# Reading a nanobody interface with an SseB N-terminal domain protein

The starting design is a 122-residue nanobody that sits, mainly through CDR2, against a helix and neighbouring strands of an SseB N-terminal domain-containing protein from Methanobrevibacter.

Target: MTLSDNKKLKKLLKSKSRVKIENNPNLFYKEFLKSTLFVPVIAINEDENLNDGDTLDLQIGFFDEENGDRNIYIFTDSNEMERADYKITSIAVNMKELSVILSQFDMDFDYIVINPYGPDSYKIDYDEFKSRTE

Starting design: QVQLQESGGGLVQPGGSLTLSCAASGYTSDIFLMGWFRQAPGKENEGVAAIFIKYGLKTYADSVKGRFTISRDNAKDTVYLRMNSLKPEDTAIYYCASNDYPYGLRGGYDYWGQGTQVTVSS

Here is the predicted structure of the unmutated complex.
């Protein structure tokens, strides 16, 4: 899996570009859906004794907000993840493929939030994200 | 042509265990997603577990979490569903399904097996 620095996507999220992509969402989604971004994961077999060579089984991490929203946080780079006040374990996932992965959960999601701890955080309505990948 | 063949179904007592297998063949591209679904009489088809080959990710329906485990043998293109602590409500026909092109797909599963019956009864 090839990591990307996502510089073009991150530039689109800057405040000077924000009005442009908000008035023309197709510009944003064209770049976003081809991107590979860091998605938090948790291990689902931590309680097992693992031998050398064994791998952990992984699940996408969800974030339940105080207002009841269930969100997916994603990150363009390690600097954005380091802004968190806790350690984030992640994998790099293509955004079209993320849509398929999330569709396998029997639960509703509210938003996908790009770079949630940074100054250029961008919130995507989950239903809009799904409609763009179908 | 792509084929999926389930096996391992049967009759088991409540609290018992079964392991289902799904052998995949005929693929010309990488398998992205393999999953298990079930359909009980008079019920809609529901997802049970899925494994995303590229990412090493697994998902489970809440009703089976902690009791069922999906796994894969890459050397054989075979996916397993280990079912423990079986309950009468797990009685269903279990289907294996797969998807091998996420970039060109509209979502969902393109290939389906014929199903294997699991009956949990005393």
């Amino acid at each position: 899996m090839t990591l990307s620095d996502n510089k073009k996507l991150k530039k689109l999220l800057k405040s000077k570009s924000r009005v442009k992509i908000e008035n023309n969402p197709n510009l944003f989604y064209k770049e976003f859906l081809k991107s590979t971004l860091f998605v938090p994961v948790i291990a689902i077999n931590e309680d097992e004794n693992l031998n050398d060579g064994d791998t952990l089984d992984l699940q996408i991490g969800f974030f339940d907000e105080e207002n009841g929203d269930r969100n997916i946080y994603i990150f363009t780079d390690s600097n954005e993840m380091e802004r968190a006040d806790y350690k984030i374990t992640s994998i790099a996932v293509n955004m079209k493929e993320l849509s398929v992965i999330l569709s396998q959960f029997d639960m509703d999601f509210d938003y996908i939030v790009i770079n949630p701890y940074g100054p250029d955080s961008y919130k995507i309505d989950y239903d809009e994200f799904k409609s763009r990948t179908e | 042509q792509v084929q999926l063949q389930e096996s391992g179904g049967g009759l088991v007592q409540p609290g018992g265990s079964l392991t289902l297998s799904c052998a995949a063949s005929g693929y010309t591209s990488d398998i992205f997603l393999m999953g298990w679904f079930r359909q009980a009489p008079g019920k809609e088809n529901e997802g049970v577990a899925a494994i995303f080959i590229k990412y090493g990710l697994k998902t489970y329906a809440d009703s089976v979490k902690g009791r069922f485990t999906i796994s894969r043998d890459n050397a054989k293109d075979t996916v397993y569903l280990r079912m423990n602590s079986l309950k009468p409500e797990d009685t269903a026909i279990y289907y294996c399904a797969s998807n091998d092109y996420p970039y060109g797909l509209r979502g969902g599963y393109d290939y389906w097996g014929q199903g294997t019956q699991v009956t949990v009864s005393s």

Numbering runs sequentially along each chain rather than by an antibody scheme. The binder's Phe32, Phe52 and Tyr109 face the target helix spanning Glu97 to Gln104. Binder Tyr55 and Leu57 reach both that helix and the strands, while binder Lys54 and Lys58 form salt bridges with target Glu97 and Asp57, respectively.

All structures and binding changes here are computed, and none is confirmed by measurement. Each variant is built on, and compared with, the best design so far, called the working design.

## Tyr55His

Tyr55, in CDR2, touches target Ile91, Val93 and Ile101 and hydrogen-bonds to Glu97 and the Asn94 backbone. The computed result for Tyr55His is weaker binding. Histidine keeps Ile91, Val93 and the Glu97 bond but loses Ile101 and Asn94. Its smaller, more polar ring probably covers this greasy patch less well.

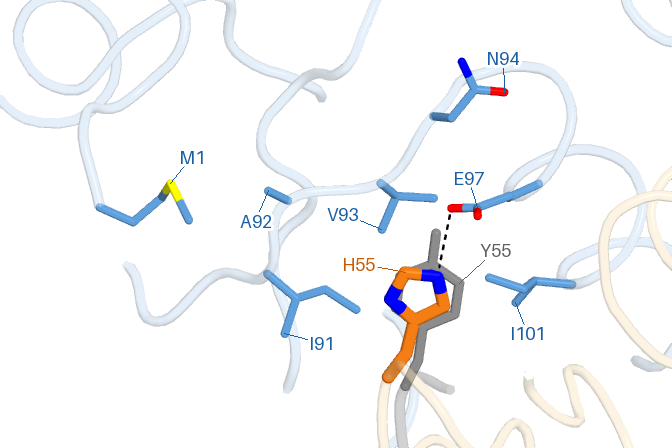
Tyr55His near target Ile91, Val93, Asn94, Glu97 and Ile101, with the old side chain gray, the new one orange and target residues blue. Here and below, any dashes link polar atoms that lie close in one sampled model; the text follows the consensus of the predictions, so the two can differ.

## Tyr109Gln

Tyr109, in CDR3, rests against target Gln104 and hydrogen-bonds to it. The predicted consequence of Tyr109Gln is essentially preserved binding. Glutamine makes no lasting contact, suggesting that this design can spare the interaction. Tyrosine stays.

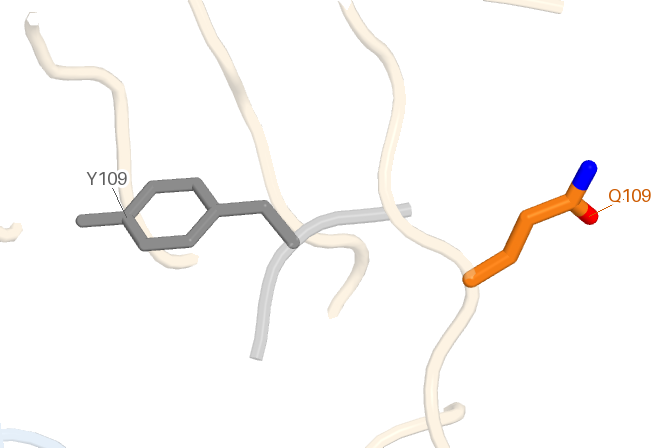
Tyr109Gln, with the old binder superimposed on the new pose.

## Phe52His

Phe52, in CDR2, lies against target Val100, Ile101 and Gln104. Following Phe52His, predicted affinity decreases sharply. The variant has no reliable placement. A polar ring is probably a poor partner for the helix's exposed valine and isoleucine.

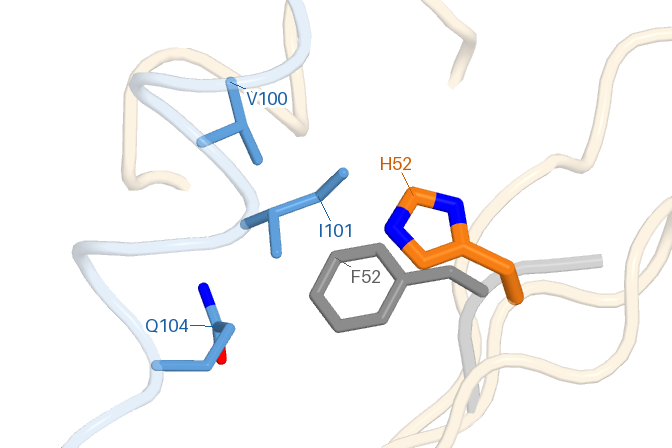
Phe52His overlaid on the earlier pose, beside target Val100, Ile101 and Gln104.

## Leu57Asn

The binder's Leu57 nestles among target Leu58, Gln59, Ile60, Ile91 and Ile101. Leu57Asn makes modelled binding much weaker, and the pose becomes uncertain. Asparagine is close to leucine in size, so the likely cost is burying an amide among hydrocarbons.

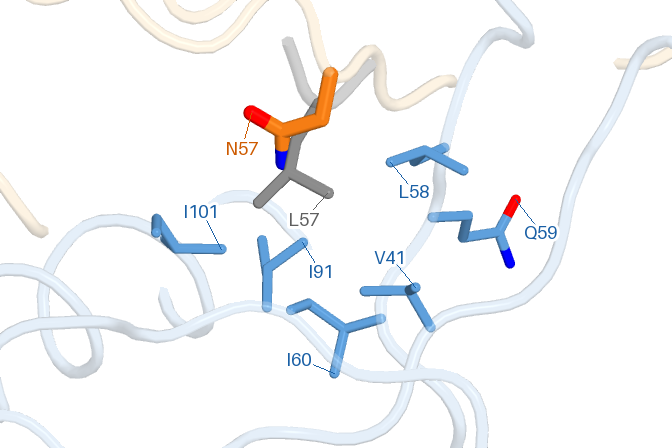
Leu57Asn overlaid on the earlier pose, among target Leu58, Ile60, Ile91 and Ile101.

## Phe32Leu + Gly56Ala + Leu57Asp

Phe32, in CDR1, contacts target Glu97 and Val100, Gly56 grazes target Leu58, and Leu57 occupies its hydrophobic pocket. Introduce these substitutions and you get a steep predicted decline in binding, with no dependable pose. A buried charge at 57 is a plausible cause, though the three effects cannot be separated.

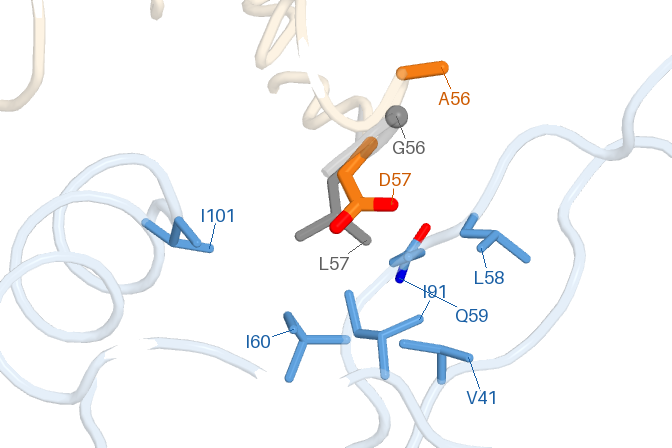
Leu57Asp and Gly56Ala overlaid on the earlier pose, near target Leu58, Ile60 and Ile91.

## Tyr109Asp

This substitution replaces the ring that meets target Gln104 with a short acid. Relative to the working design, predicted binding persists about unchanged. Aspartate finds no steady partner, the pose shifts, and binder Phe52 leaves target Val100. Again the tyrosine seems dispensable here, but it is kept.

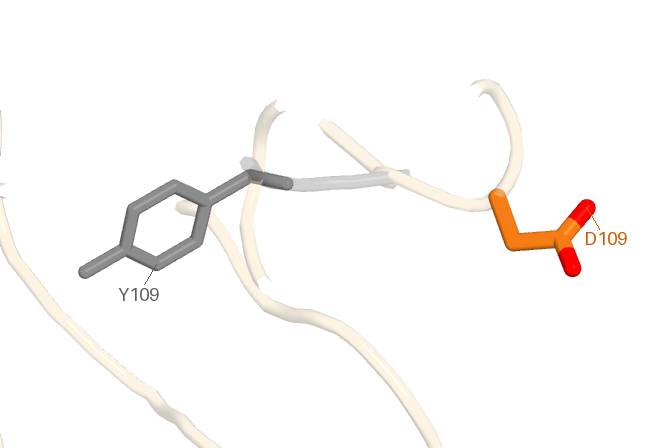
Tyr109Asp, with the old binder superimposed on the new pose.

## Phe52Thr + Tyr55Asn + Pro102Ile

Phe52 and Tyr55 cover the target's helix and the patch around Ile91, while Pro102, in CDR3, has no regular contact. Far weaker binding is computed for this variant, and its position is unresolved. Trading two aromatics for small polar residues probably removes too much hydrophobic surface, although no substitution is isolated.

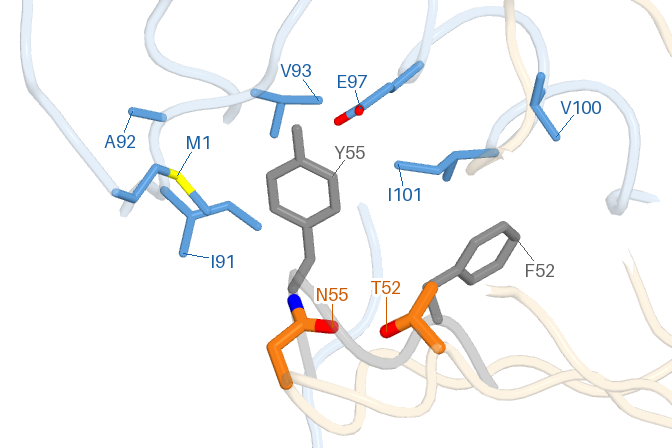
Tyr55Asn and Phe52Thr overlaid on the earlier pose, near target Ile91, Glu97, Val100 and Ile101.

## Tyr103Ser

The binder's Tyr103, in CDR3, makes no sustained contact with the target. The modelled consequence of Tyr103Ser is strengthened binding. Serine makes none either, but the pose shifts: binder Ala50 meets target Phe105, and Tyr109 stops leaning on target Gln104 while keeping its hydrogen bond. The benefit appears indirect, perhaps through the shape of CDR3. This variant becomes the working design.

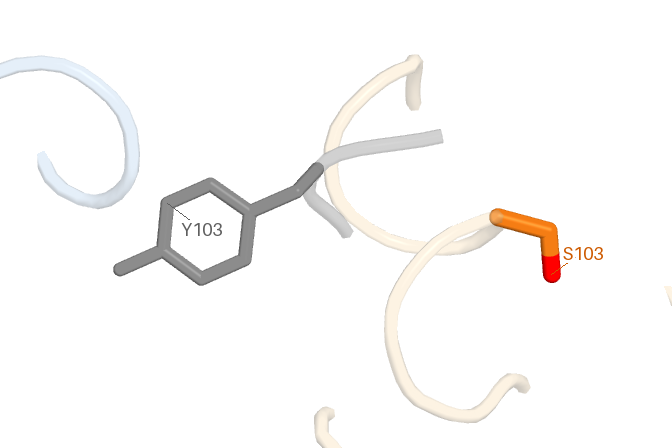
Tyr103Ser, with the old binder superimposed on the new pose.

## Asn99Met

Asn99, in CDR3, has no consistent target partner. Following Asn99Met, predicted affinity is roughly maintained. Methionine reaches target Val100, but binder Phe52 loses that same residue and binder Leu105 leaves target Glu97. The gain and losses may cancel, and asparagine stays.

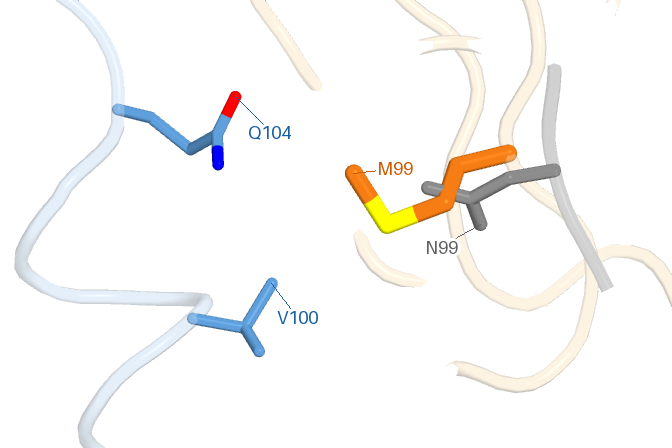
Asn99Met beside target Val100 and Gln104.

## Tyr109Phe

Tyr109 now holds target Gln104 by a hydrogen bond alone. Tyr109Phe makes predicted binding weaker. Without the hydroxyl that bond goes, and binder Ala50 and Phe52 lose target Phe105 and Val100, respectively. Since glutamine and aspartate were tolerated earlier, the position may prefer a polar group, or the bond may matter more after Tyr103Ser.

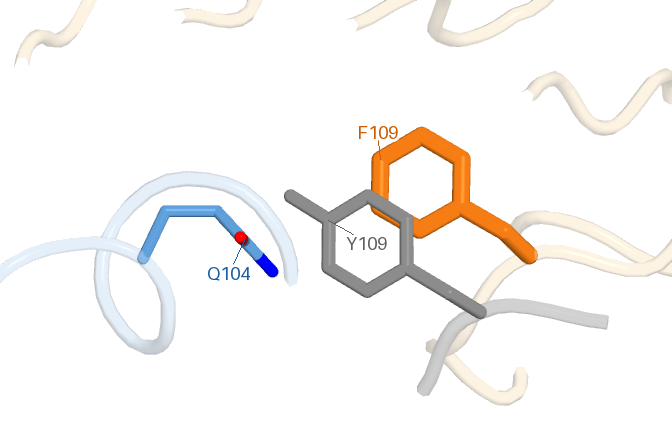
Tyr109Phe beside target Gln104.

## Leu33Lys

Leu33, in CDR1, only brushes target Gln104. Introduce Leu33Lys and the prediction is a large decline in binding. Lysine hydrogen-bonds to Gln104, but the pose moves. Binder Ala50 leaves target Phe105, Phe52 leaves target Val100, and binder Tyr101 loses its hydrogen bond to target Glu97. The new bond apparently cannot repay that disruption.

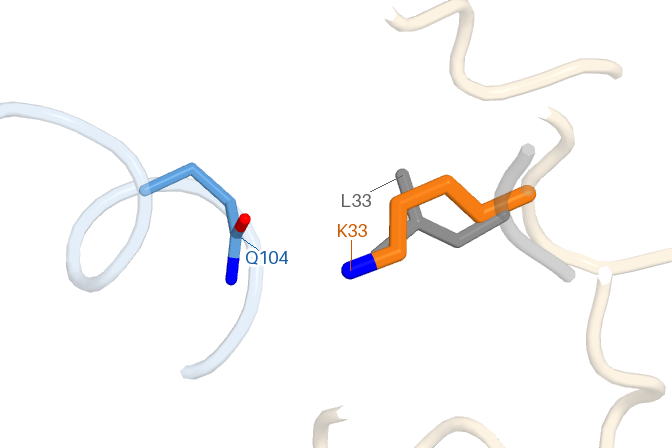
Leu33Lys beside target Gln104.

## Ala50Val + Phe52His + Leu57Phe

Ala50 touches target Phe105, Phe52 lies on the helix, and Leu57 sits between helix and strands. Relative to the working design, predicted binding deteriorates severely, and no credible pose emerges. Phe52His was very damaging alone and could account for this, so little is learned about the other two.

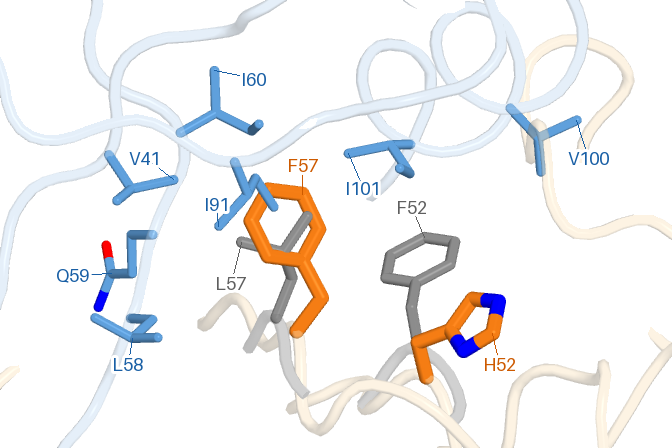
Leu57Phe and Phe52His overlaid on the earlier pose, near target Ile60, Ile91, Val100 and Ile101.

## Gly107Leu

Gly107, in CDR3, has only glancing contact with target Val100. Weaker binding is computed for Gly107Leu. Leucine gains a contact with the target's Ser103, so contacts do not explain the loss. The loop may need glycine's backbone freedom.

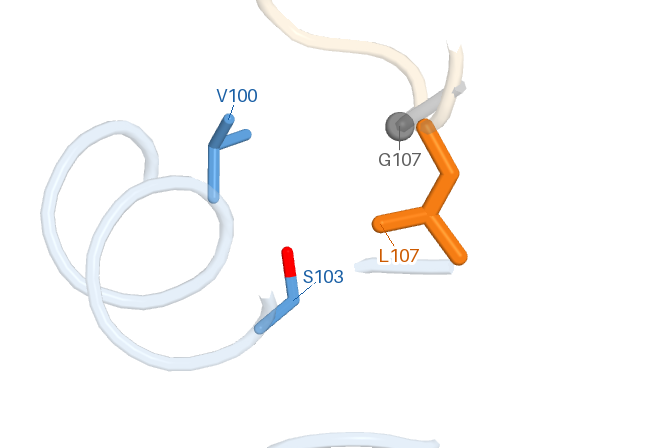
Gly107Leu near target Val100 and Ser103.

## Leu57Tyr

Leu57 fills the pocket lined by target Leu58, Ile60, Ile91 and Ile101. The predicted consequence of Leu57Tyr is weakened binding. Tyrosine reaches target Phe105 and hydrogen-bonds to the Ile60 backbone, but loses Ile91. The pose shifts, binder Ala50 and Thr59 leave Phe105, and binder Lys58 loses its backbone bond to target Leu58. The ring seems too bulky to fit without displacing its neighbours.

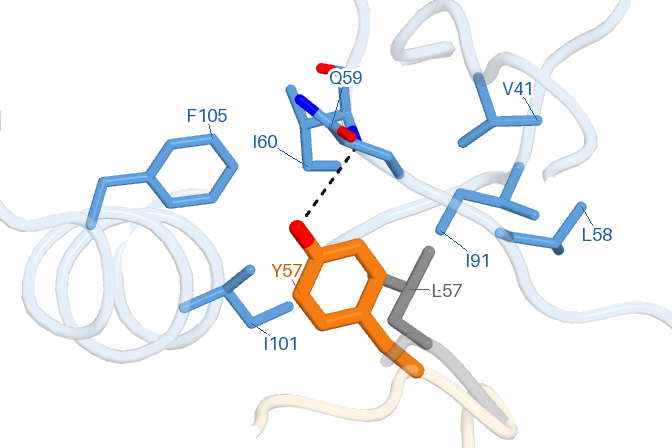
Leu57Tyr among target Leu58, Ile60, Ile91, Ile101 and Phe105.

## Phe52Trp + Tyr55Ile + Gly56Ile

Phe52 rests on the target helix, Tyr55 spans target Ile91 to Glu97, and Gly56 skims target Leu58. Following these substitutions, expected affinity decreases greatly, and the binder cannot be placed with confidence. All three new residues are hydrophobic, so shape is the likelier problem, perhaps crowding at 52 or 56.

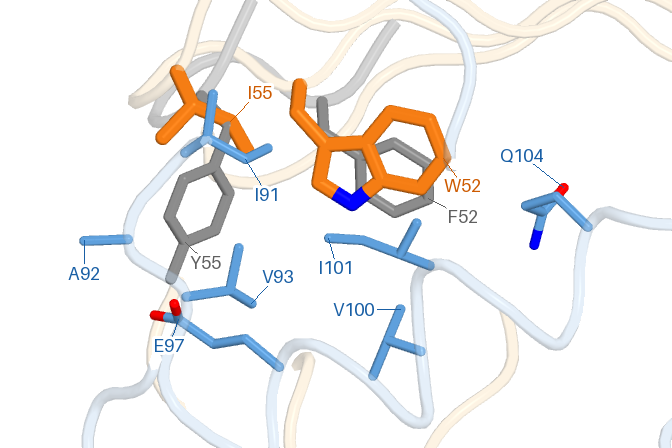
Tyr55Ile and Phe52Trp near target Ile91, Glu97, Val100, Ile101 and Gln104.

## Tyr55Met

Tyr55 combines hydrophobic contacts with hydrogen bonds to target Asn94 and Glu97. Tyr55Met makes modelled binding scarcely different. Methionine keeps target Ile91, Val93 and Ile101 without either bond, while binder Lys54 loses its salt bridge to Glu97 and binder Tyr101 stops pressing against that residue. Set beside histidine, this suggests that nonpolar character matters more here than hydrogen bonding. Tyrosine stays.

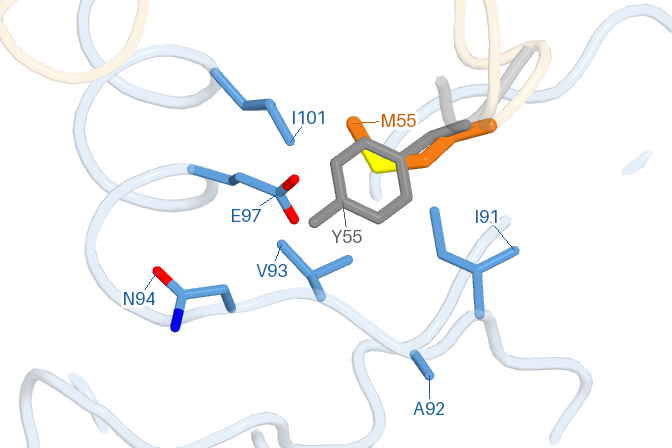
Tyr55Met near target Ile91, Val93, Glu97 and Ile101.

## Ile53Pro + Tyr55Leu + Leu57Ile

Ile53 has no stable target contact, Tyr55 covers the patch around target Ile91 and Glu97, and Leu57 sits in its pocket. Introduce all three substitutions and you get a predicted improvement in binding.

Pro53 also stays off the target, Leu55 touches only target Glu97, and Ile57 keeps the pocket contacts except Ile101. Binder Gly56 gains a backbone hydrogen bond with target Leu58, while Lys54 loses its salt bridge and binder Tyr60 lets go of target Asp57. Proline may set CDR2 in a shape that pairs better with the target strand, but no substitution can be credited alone. All three are carried forward.

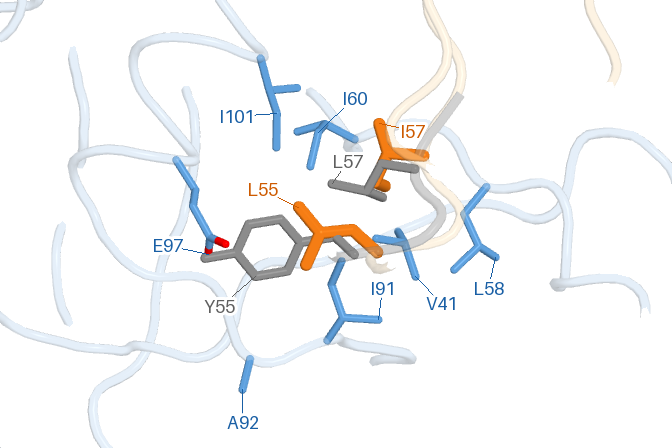
Leu57Ile and Tyr55Leu near target Leu58, Ile60, Ile91, Glu97 and Ile101.

## The resulting design

The best design overall carries Ile53Pro + Tyr55Leu + Leu57Ile + Tyr103Ser. It is predicted to bind far better than the start, with a confidently modelled interface.

Final sequence: QVQLQESGGGLVQPGGSLTLSCAASGYTSDIFLMGWFRQAPGKENEGVAAIFPKLGIKTYADSVKGRFTISRDNAKDTVYLRMNSLKPEDTAIYYCASNDYPSGLRGGYDYWGQGTQVTVSS

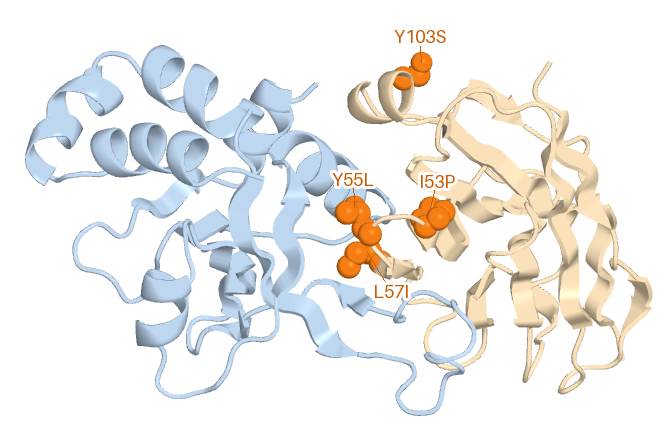
The final complex, with the target pale blue, the binder pale orange and the substituted side chains as orange spheres.

## What this target wants

The predictions favor a hydrophobic CDR2 that fits closely. Binder position 57 suits leucine or isoleucine against target Leu58, Ile60 and Ile91, and position 52 suits phenylalanine against target Val100 and Ile101. Position 55 accepts tyrosine, methionine or, alongside Pro53 and Ile57, leucine.

Around this core, the favored design pairs the backbones of binder Gly56 and Lys58 with target Leu58 and keeps Lys58's salt bridge to target Asp57. Binder Phe32 lies on the helix, and Ala50, Thr59 and Ala61 meet target Phe105. In CDR3, the predictions prefer serine at 103, glycine at 107 and a polar group at 109.

They argue against histidine at 52 or 55, polar or bulky residues at 57, and lysine at 33. An added contact tends not to help when it displaces existing ones.